The target is the KEOPS complex Pcc1-like subunit from a Candidatus Bathyarchaeota archaeon.

Target sequence: MGNSKMRAHAVVHLDFPSQKQSKIMLKALRPETRTMSARRSRVYIEGRGKTLIIRFEAEDTSALRASINSFLRWVFLTKTVLKSVDKFQFADK

Starting nanobody, numbered sequentially along the chain: QVQLVESGGGLVQAGGSLRLSCAASGSSISGYEAGWYRQAPGKQRELVAAISSGGNTAYADSVKGRFTLSRDNAKNTVYLQMNSLKPEDTAVYYCNVFPDREYWGQGTQVTVSS

All structures here are computed, and every verdict on binding comes from a prediction about the interface rather than a measurement.

Design 1 changes I to L at position 51, a CDR2 residue that only grazes target W74. It ranks worse than the starting nanobody, which remains the reference. Leucine grazes W74 too, so the contacts do not explain the loss.

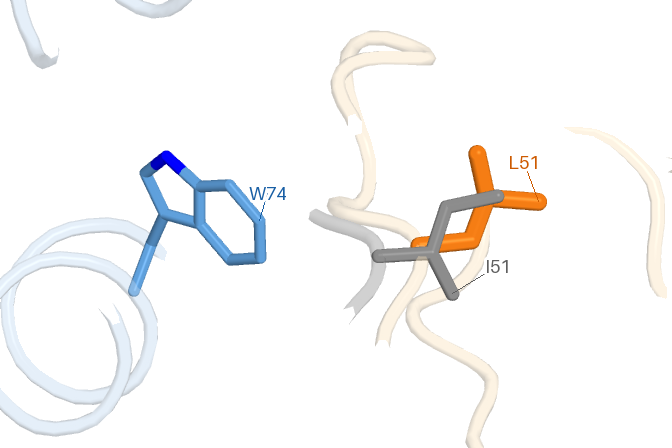
I to L at position 51 beside target W74, with the old side chain gray, the new one orange and the target blue. In every panel, a dashed line is a polar contact in that particular model; the text follows the consensus of the predictions, so the two can differ.

Design 2 substitutes S to T at position 52 and S to K at position 53. Both CDR2 serines hydrogen-bond to target E32, while S52 also rests on target W74 and S53 bonds to target S70. Binding is predicted to weaken greatly. No reliable pose emerges; larger side chains may crowd this polar cluster.

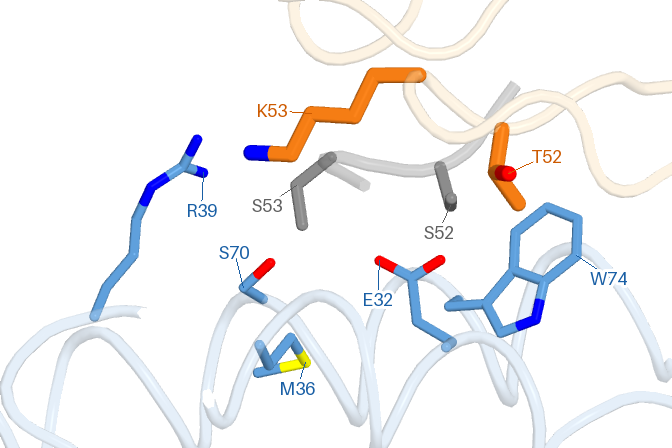
S to T at position 52 and S to K at position 53, near target E32, S70 and W74.

Design 3 pairs E to D at position 33 with G to D at position 54. In CDR1, E33 forms a salt bridge with target R73, bonds to S70 and lies against L77; the G54 backbone bonds to target E32. The pair ranks far worse, and its placement is uncertain. The shorter acid may reach poorly, or D54 may repel E32.

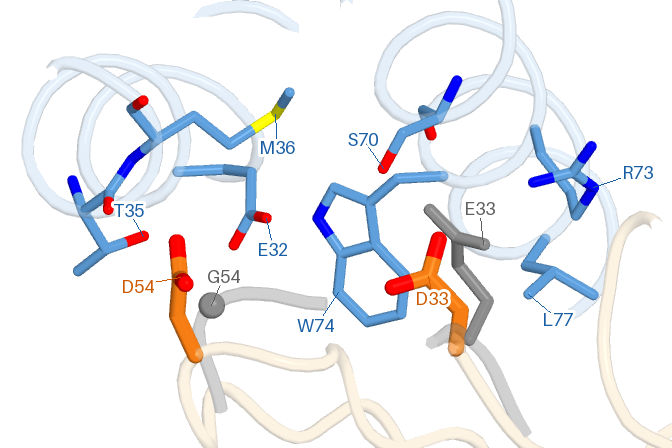
E to D at position 33 and G to D at position 54, overlaid on the reference pose near target E32, S70 and R73.

In design 4, CDR2 takes A to R at position 50 and G to P at position 54. A50 sits against target W74 and L77, and G54 supplies its backbone bond to target E32. Predicted binding falls sharply. There is no dependable pose, but arginine is bulky for this site, and proline lacks a backbone NH to donate.

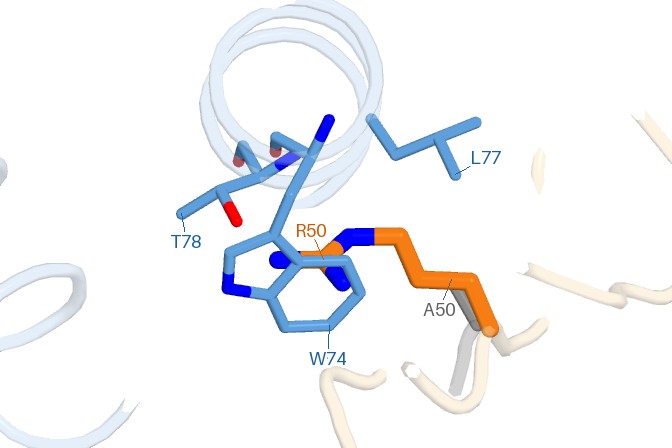
A to R at position 50, overlaid on the reference pose near target W74 and L77.

Design 5 makes one substitution, E to R at position 33, replacing the salt-bridge partner of target R73. It ranks far worse. The binder cannot be placed with confidence, plausibly because two positive charges would now face each other.

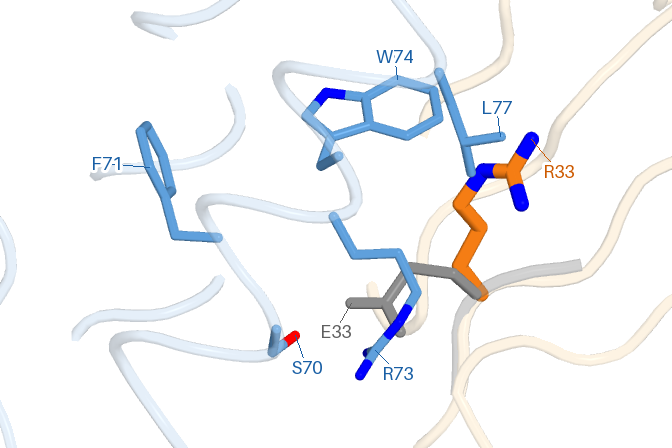
E to R at position 33, overlaid on the reference pose near target S70, R73 and L77.

Design 6 combines A to G at position 50 with Y to F at position 59. A50 contacts target W74 and L77, whereas Y59 just brushes target V81 and L82. The combination is predicted to weaken binding. G50 hardly reaches its neighbors, and F59 brushes only V81. The missing alanine methyl may leave a gap, though either substitution could be responsible.

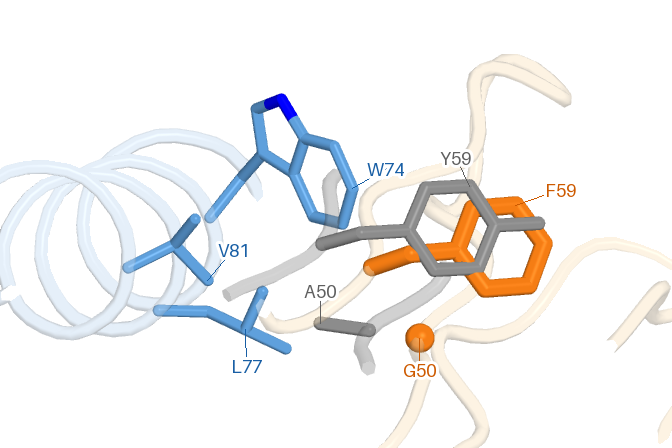
A to G at position 50 and Y to F at position 59, with target W74, L77 and V81.

Design 7 turns to CDR3 with F to L at position 98, where the ring lies against target R73. The result ranks far worse. No trustworthy pose is found; an aromatic face can attract arginine's positive charge in a way leucine cannot, which may be the reason.

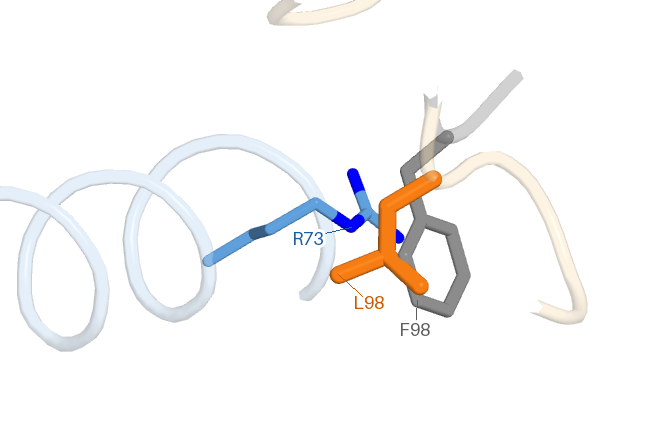
F to L at position 98, overlaid on the reference pose beside target R73.

Design 8 introduces T to D at position 57 and A to D at position 58 in CDR2. T57 skims target W74, and A58 rests on it. A large drop in binding is predicted. The pose is unresolved, but burying acids against a tryptophan would probably be costly.

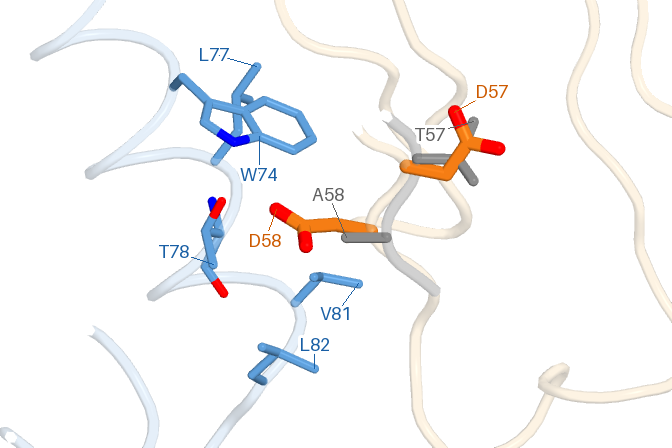
T to D at position 57 and A to D at position 58, overlaid on the reference pose near target W74, L77 and T78.

Design 9 changes N to K at position 56, whose CDR2 amide touches target P31 and hydrogen-bonds to E32 and T35. It ranks far worse, with no convincing pose. Although lysine complements the charge of E32, it probably cannot reproduce the compact amide's bonding geometry.

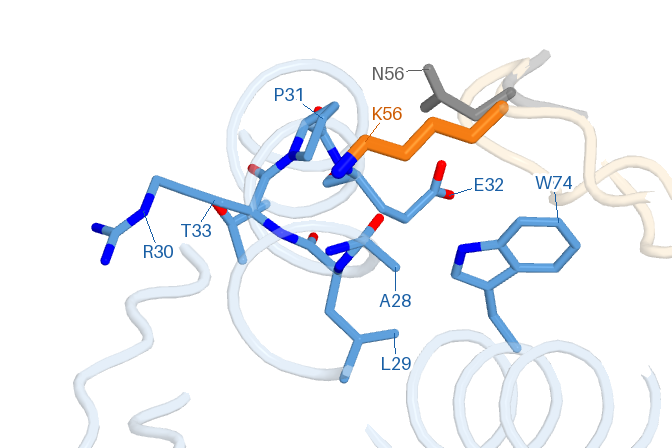
N to K at position 56, overlaid on the reference pose near target P31 and E32.

Design 10 brings together A to E at position 58 and F to D at position 98, residues that lean on target W74 and R73 respectively. Predicted binding is much weaker. The complex has no well-defined arrangement; both nonpolar contacts give way to acids, and any attraction to R73 seems insufficient to compensate.

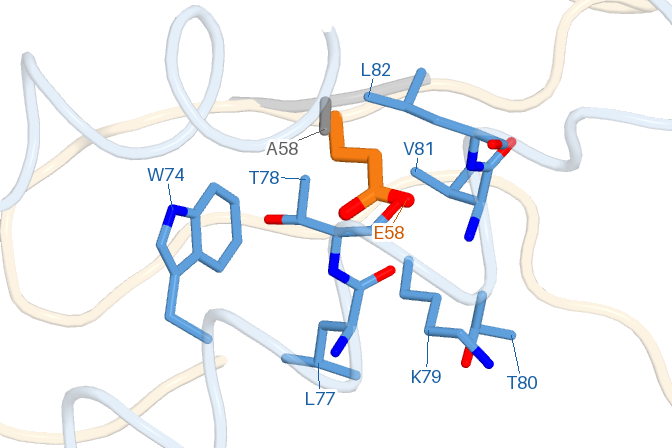
A to E at position 58, overlaid on the reference pose near target W74, L77 and T78.

Design 11 carries N to V at position 56 and A to R at position 58. N56 bonds to target E32 and T35, and A58 meets target W74. This pair ranks far worse and yields no reliable pose. Valine's inability to make side-chain hydrogen bonds could be at fault, as could a charge beside W74.

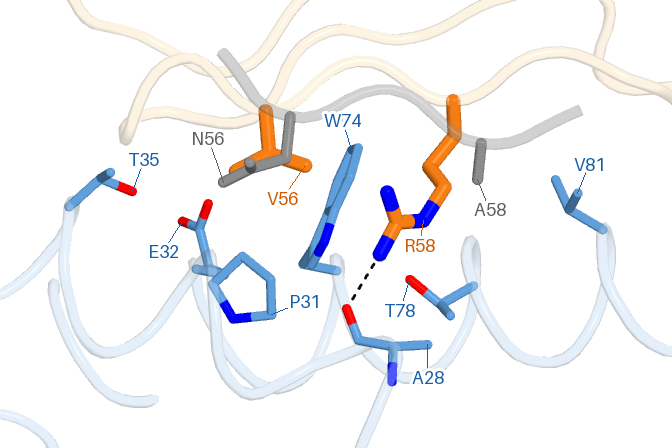
N to V at position 56 and A to R at position 58, near target E32, T35 and W74.

Design 12 substitutes A to L at position 58, where alanine reaches only target W74. It is predicted to strengthen binding and becomes the reference. Leucine spans target W74, L77, T78 and V81, probably filling a largely hydrophobic patch that alanine left open. Elsewhere, binder Y37 and N96 gain hydrogen bonds to target R73 and F98 meets target N69, while binder L47 loses target V81 and A50 loses W74.

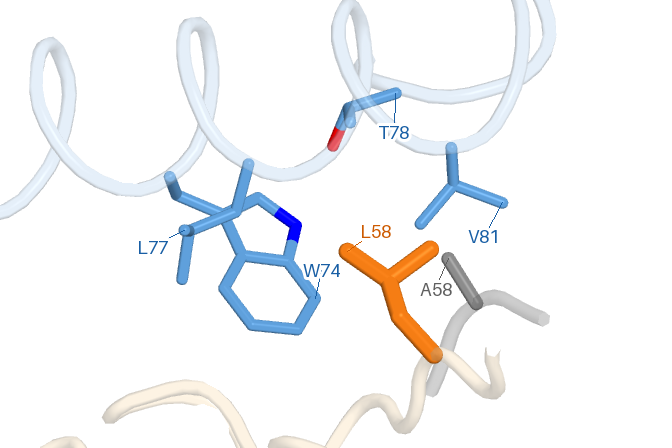
A to L at position 58, with target W74, L77, T78 and V81.

Design 13 keeps L58 and adds P to H at position 99 and E to D at position 102, both in CDR3. P99 has no lasting target contact, while E102 lies against target R73 in a salt bridge. The design ranks better, so both substitutions pass into the reference. D102 keeps the bridge without the packing, and H99 likewise makes no stable contact. Binder E33 and A50 now touch target W74, and F98 leaves target N69. The loop may sit more favorably, but neither substitution can be credited alone.

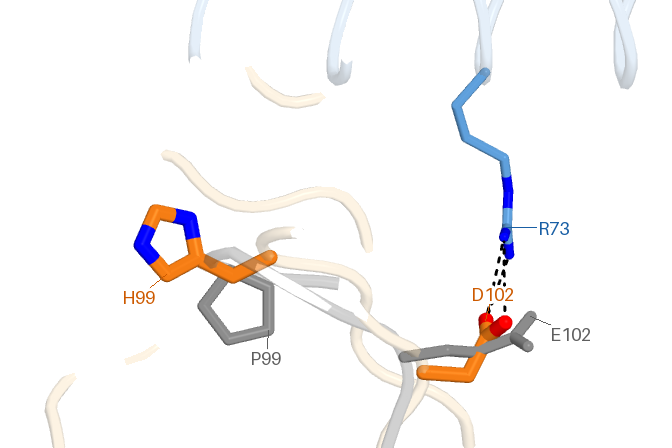
P to H at position 99 and E to D at position 102, with target R73.

Design 14 makes G to N at position 54 and N to S at position 56. The glycine backbone and the asparagine each bond to target E32 and T35. The prediction is for far weaker binding. N54 bonds instead to the backbone of target P31, S56 keeps only E32, and binder S53 loses E32. Disruption of this network likely outweighs a new contact between binder F98 and target S70.

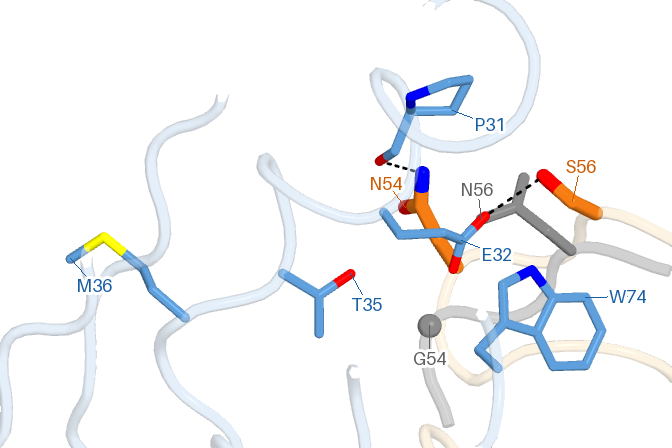
G to N at position 54 and N to S at position 56, with target P31, E32 and T35.

Design 15 joins S to R at position 53 with L to E at position 58. S53 bonds to target E32 and S70, and L58 covers target W74, L77 and T78. It ranks far below the reference. R53 merely rests on S70, E58 retains only W74, and binder Y37 loses target R73. Both polar and hydrophobic contacts suffer, and either loss may matter.

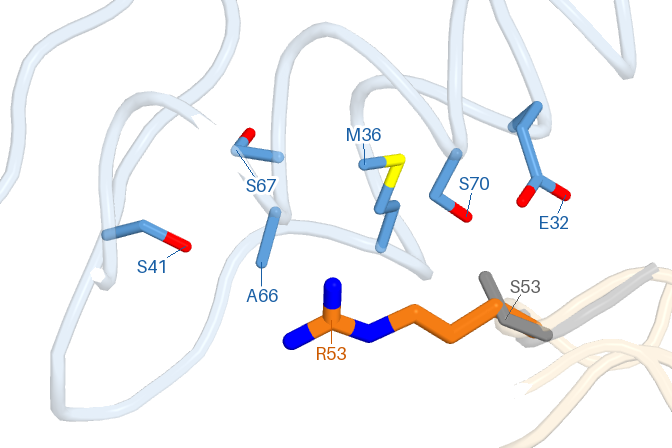
S to R at position 53, with target E32 and S70.

Design 16 puts S to Y at position 52, where serine bonds to target E32 and touches W74. This is predicted to weaken binding greatly. Tyrosine contacts target M36, S70, F71 and W74 and bonds to S70, but binder S53 and G54 lose their bonds to E32, and binder E33 trades its bridge with target R73 for contact with S70. The ring seems to win its contacts by displacing more valuable ones.

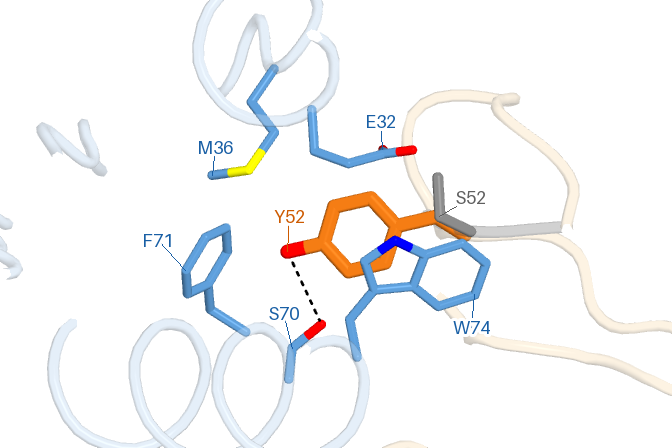
S to Y at position 52, with target E32, M36, S70, F71 and W74.

Design 17 changes L to H at position 58, on the patch formed by target W74, L77 and T78. It ranks far worse. Histidine keeps those neighbors, reaches V81 and bonds to T78, while binder Y37 loses target R73. Burying a polar ring may cost more than its hydrogen bond returns.

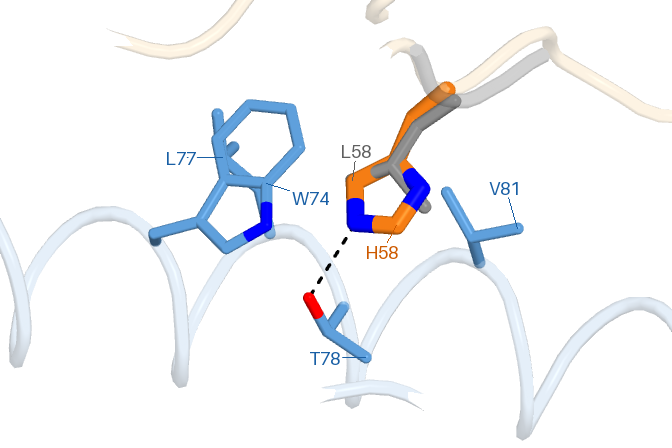
L to H at position 58, with target W74, L77, T78 and V81.

Design 18 substitutes E to I at position 33, which touches target R73 and W74 and forms a salt bridge with R73. Predicted binding is essentially unchanged, and the reference keeps E33. Isoleucine lies against target S70, R73 and W74, though binder Y37 loses its bond to R73, and S53 and G54 lose theirs to target E32. Nonpolar packing may offset these losses, and the bridge appears dispensable here, perhaps because binder D102 also pairs with R73.

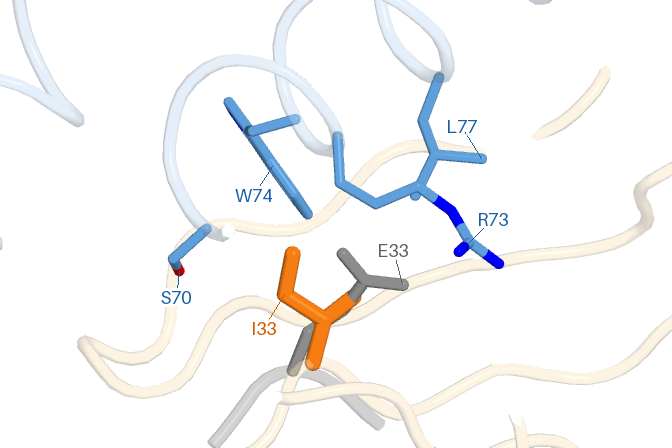
E to I at position 33, with target S70, R73 and W74.

Design 19 combines G to N at position 54 with L to A at position 58. The G54 backbone bonds to target E32 and T35, and L58 lies on target W74, L77 and T78. The pair ranks far worse. N54 bonds to E32 and touches T35, A58 reaches only W74, and binder S53 and Y37 lose their bonds to target E32 and R73. Undoing the favorable leucine probably contributes, and N54 may add to the cost.

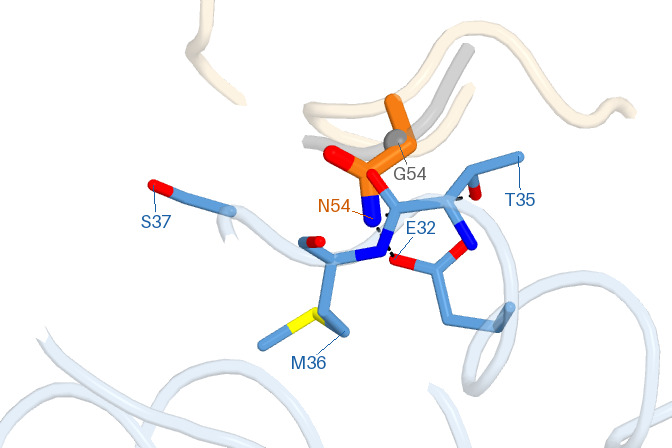
G to N at position 54, with target E32 and T35.

The best overall is design 13, which carries A to L at position 58, P to H at position 99 and E to D at position 102. It ranks far better than the start and has a confidently predicted interface.

Final sequence: QVQLVESGGGLVQAGGSLRLSCAASGSSISGYEAGWYRQAPGKQRELVAAISSGGNTLYADSVKGRFTLSRDNAKNTVYLQMNSLKPEDTAVYYCNVFHDRDYWGQGTQVTVSS

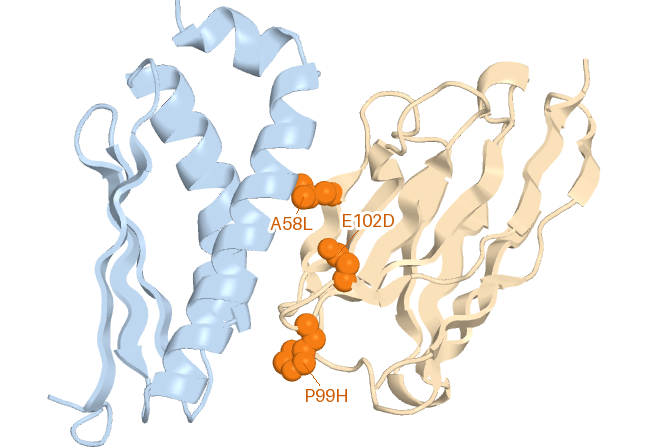
The final complex, with the target pale blue, the binder pale orange and the substituted side chains as orange spheres.

The predictions favor a binder that meets three needs on this mostly helical surface. Target E32 and T35 call for compact hydrogen-bonding partners, supplied by binder S52, S53, G54 and N56. Target W74, L77 and T78 suit nonpolar side chains, with leucine at binder position 58 and alanine at 50. Target R73 is best served by an aromatic ring at binder position 98 and an acid at 102, supported by hydrogen bonds from Y37 and N96; position 33 accepts glutamate or isoleucine.

The predictions disfavor a positive charge at binder position 33, charged or polar residues at 58, and bulkier replacements in the CDR2 turn. Extra contacts are a poor guide by themselves, since they can come at the expense of those around target E32 and R73.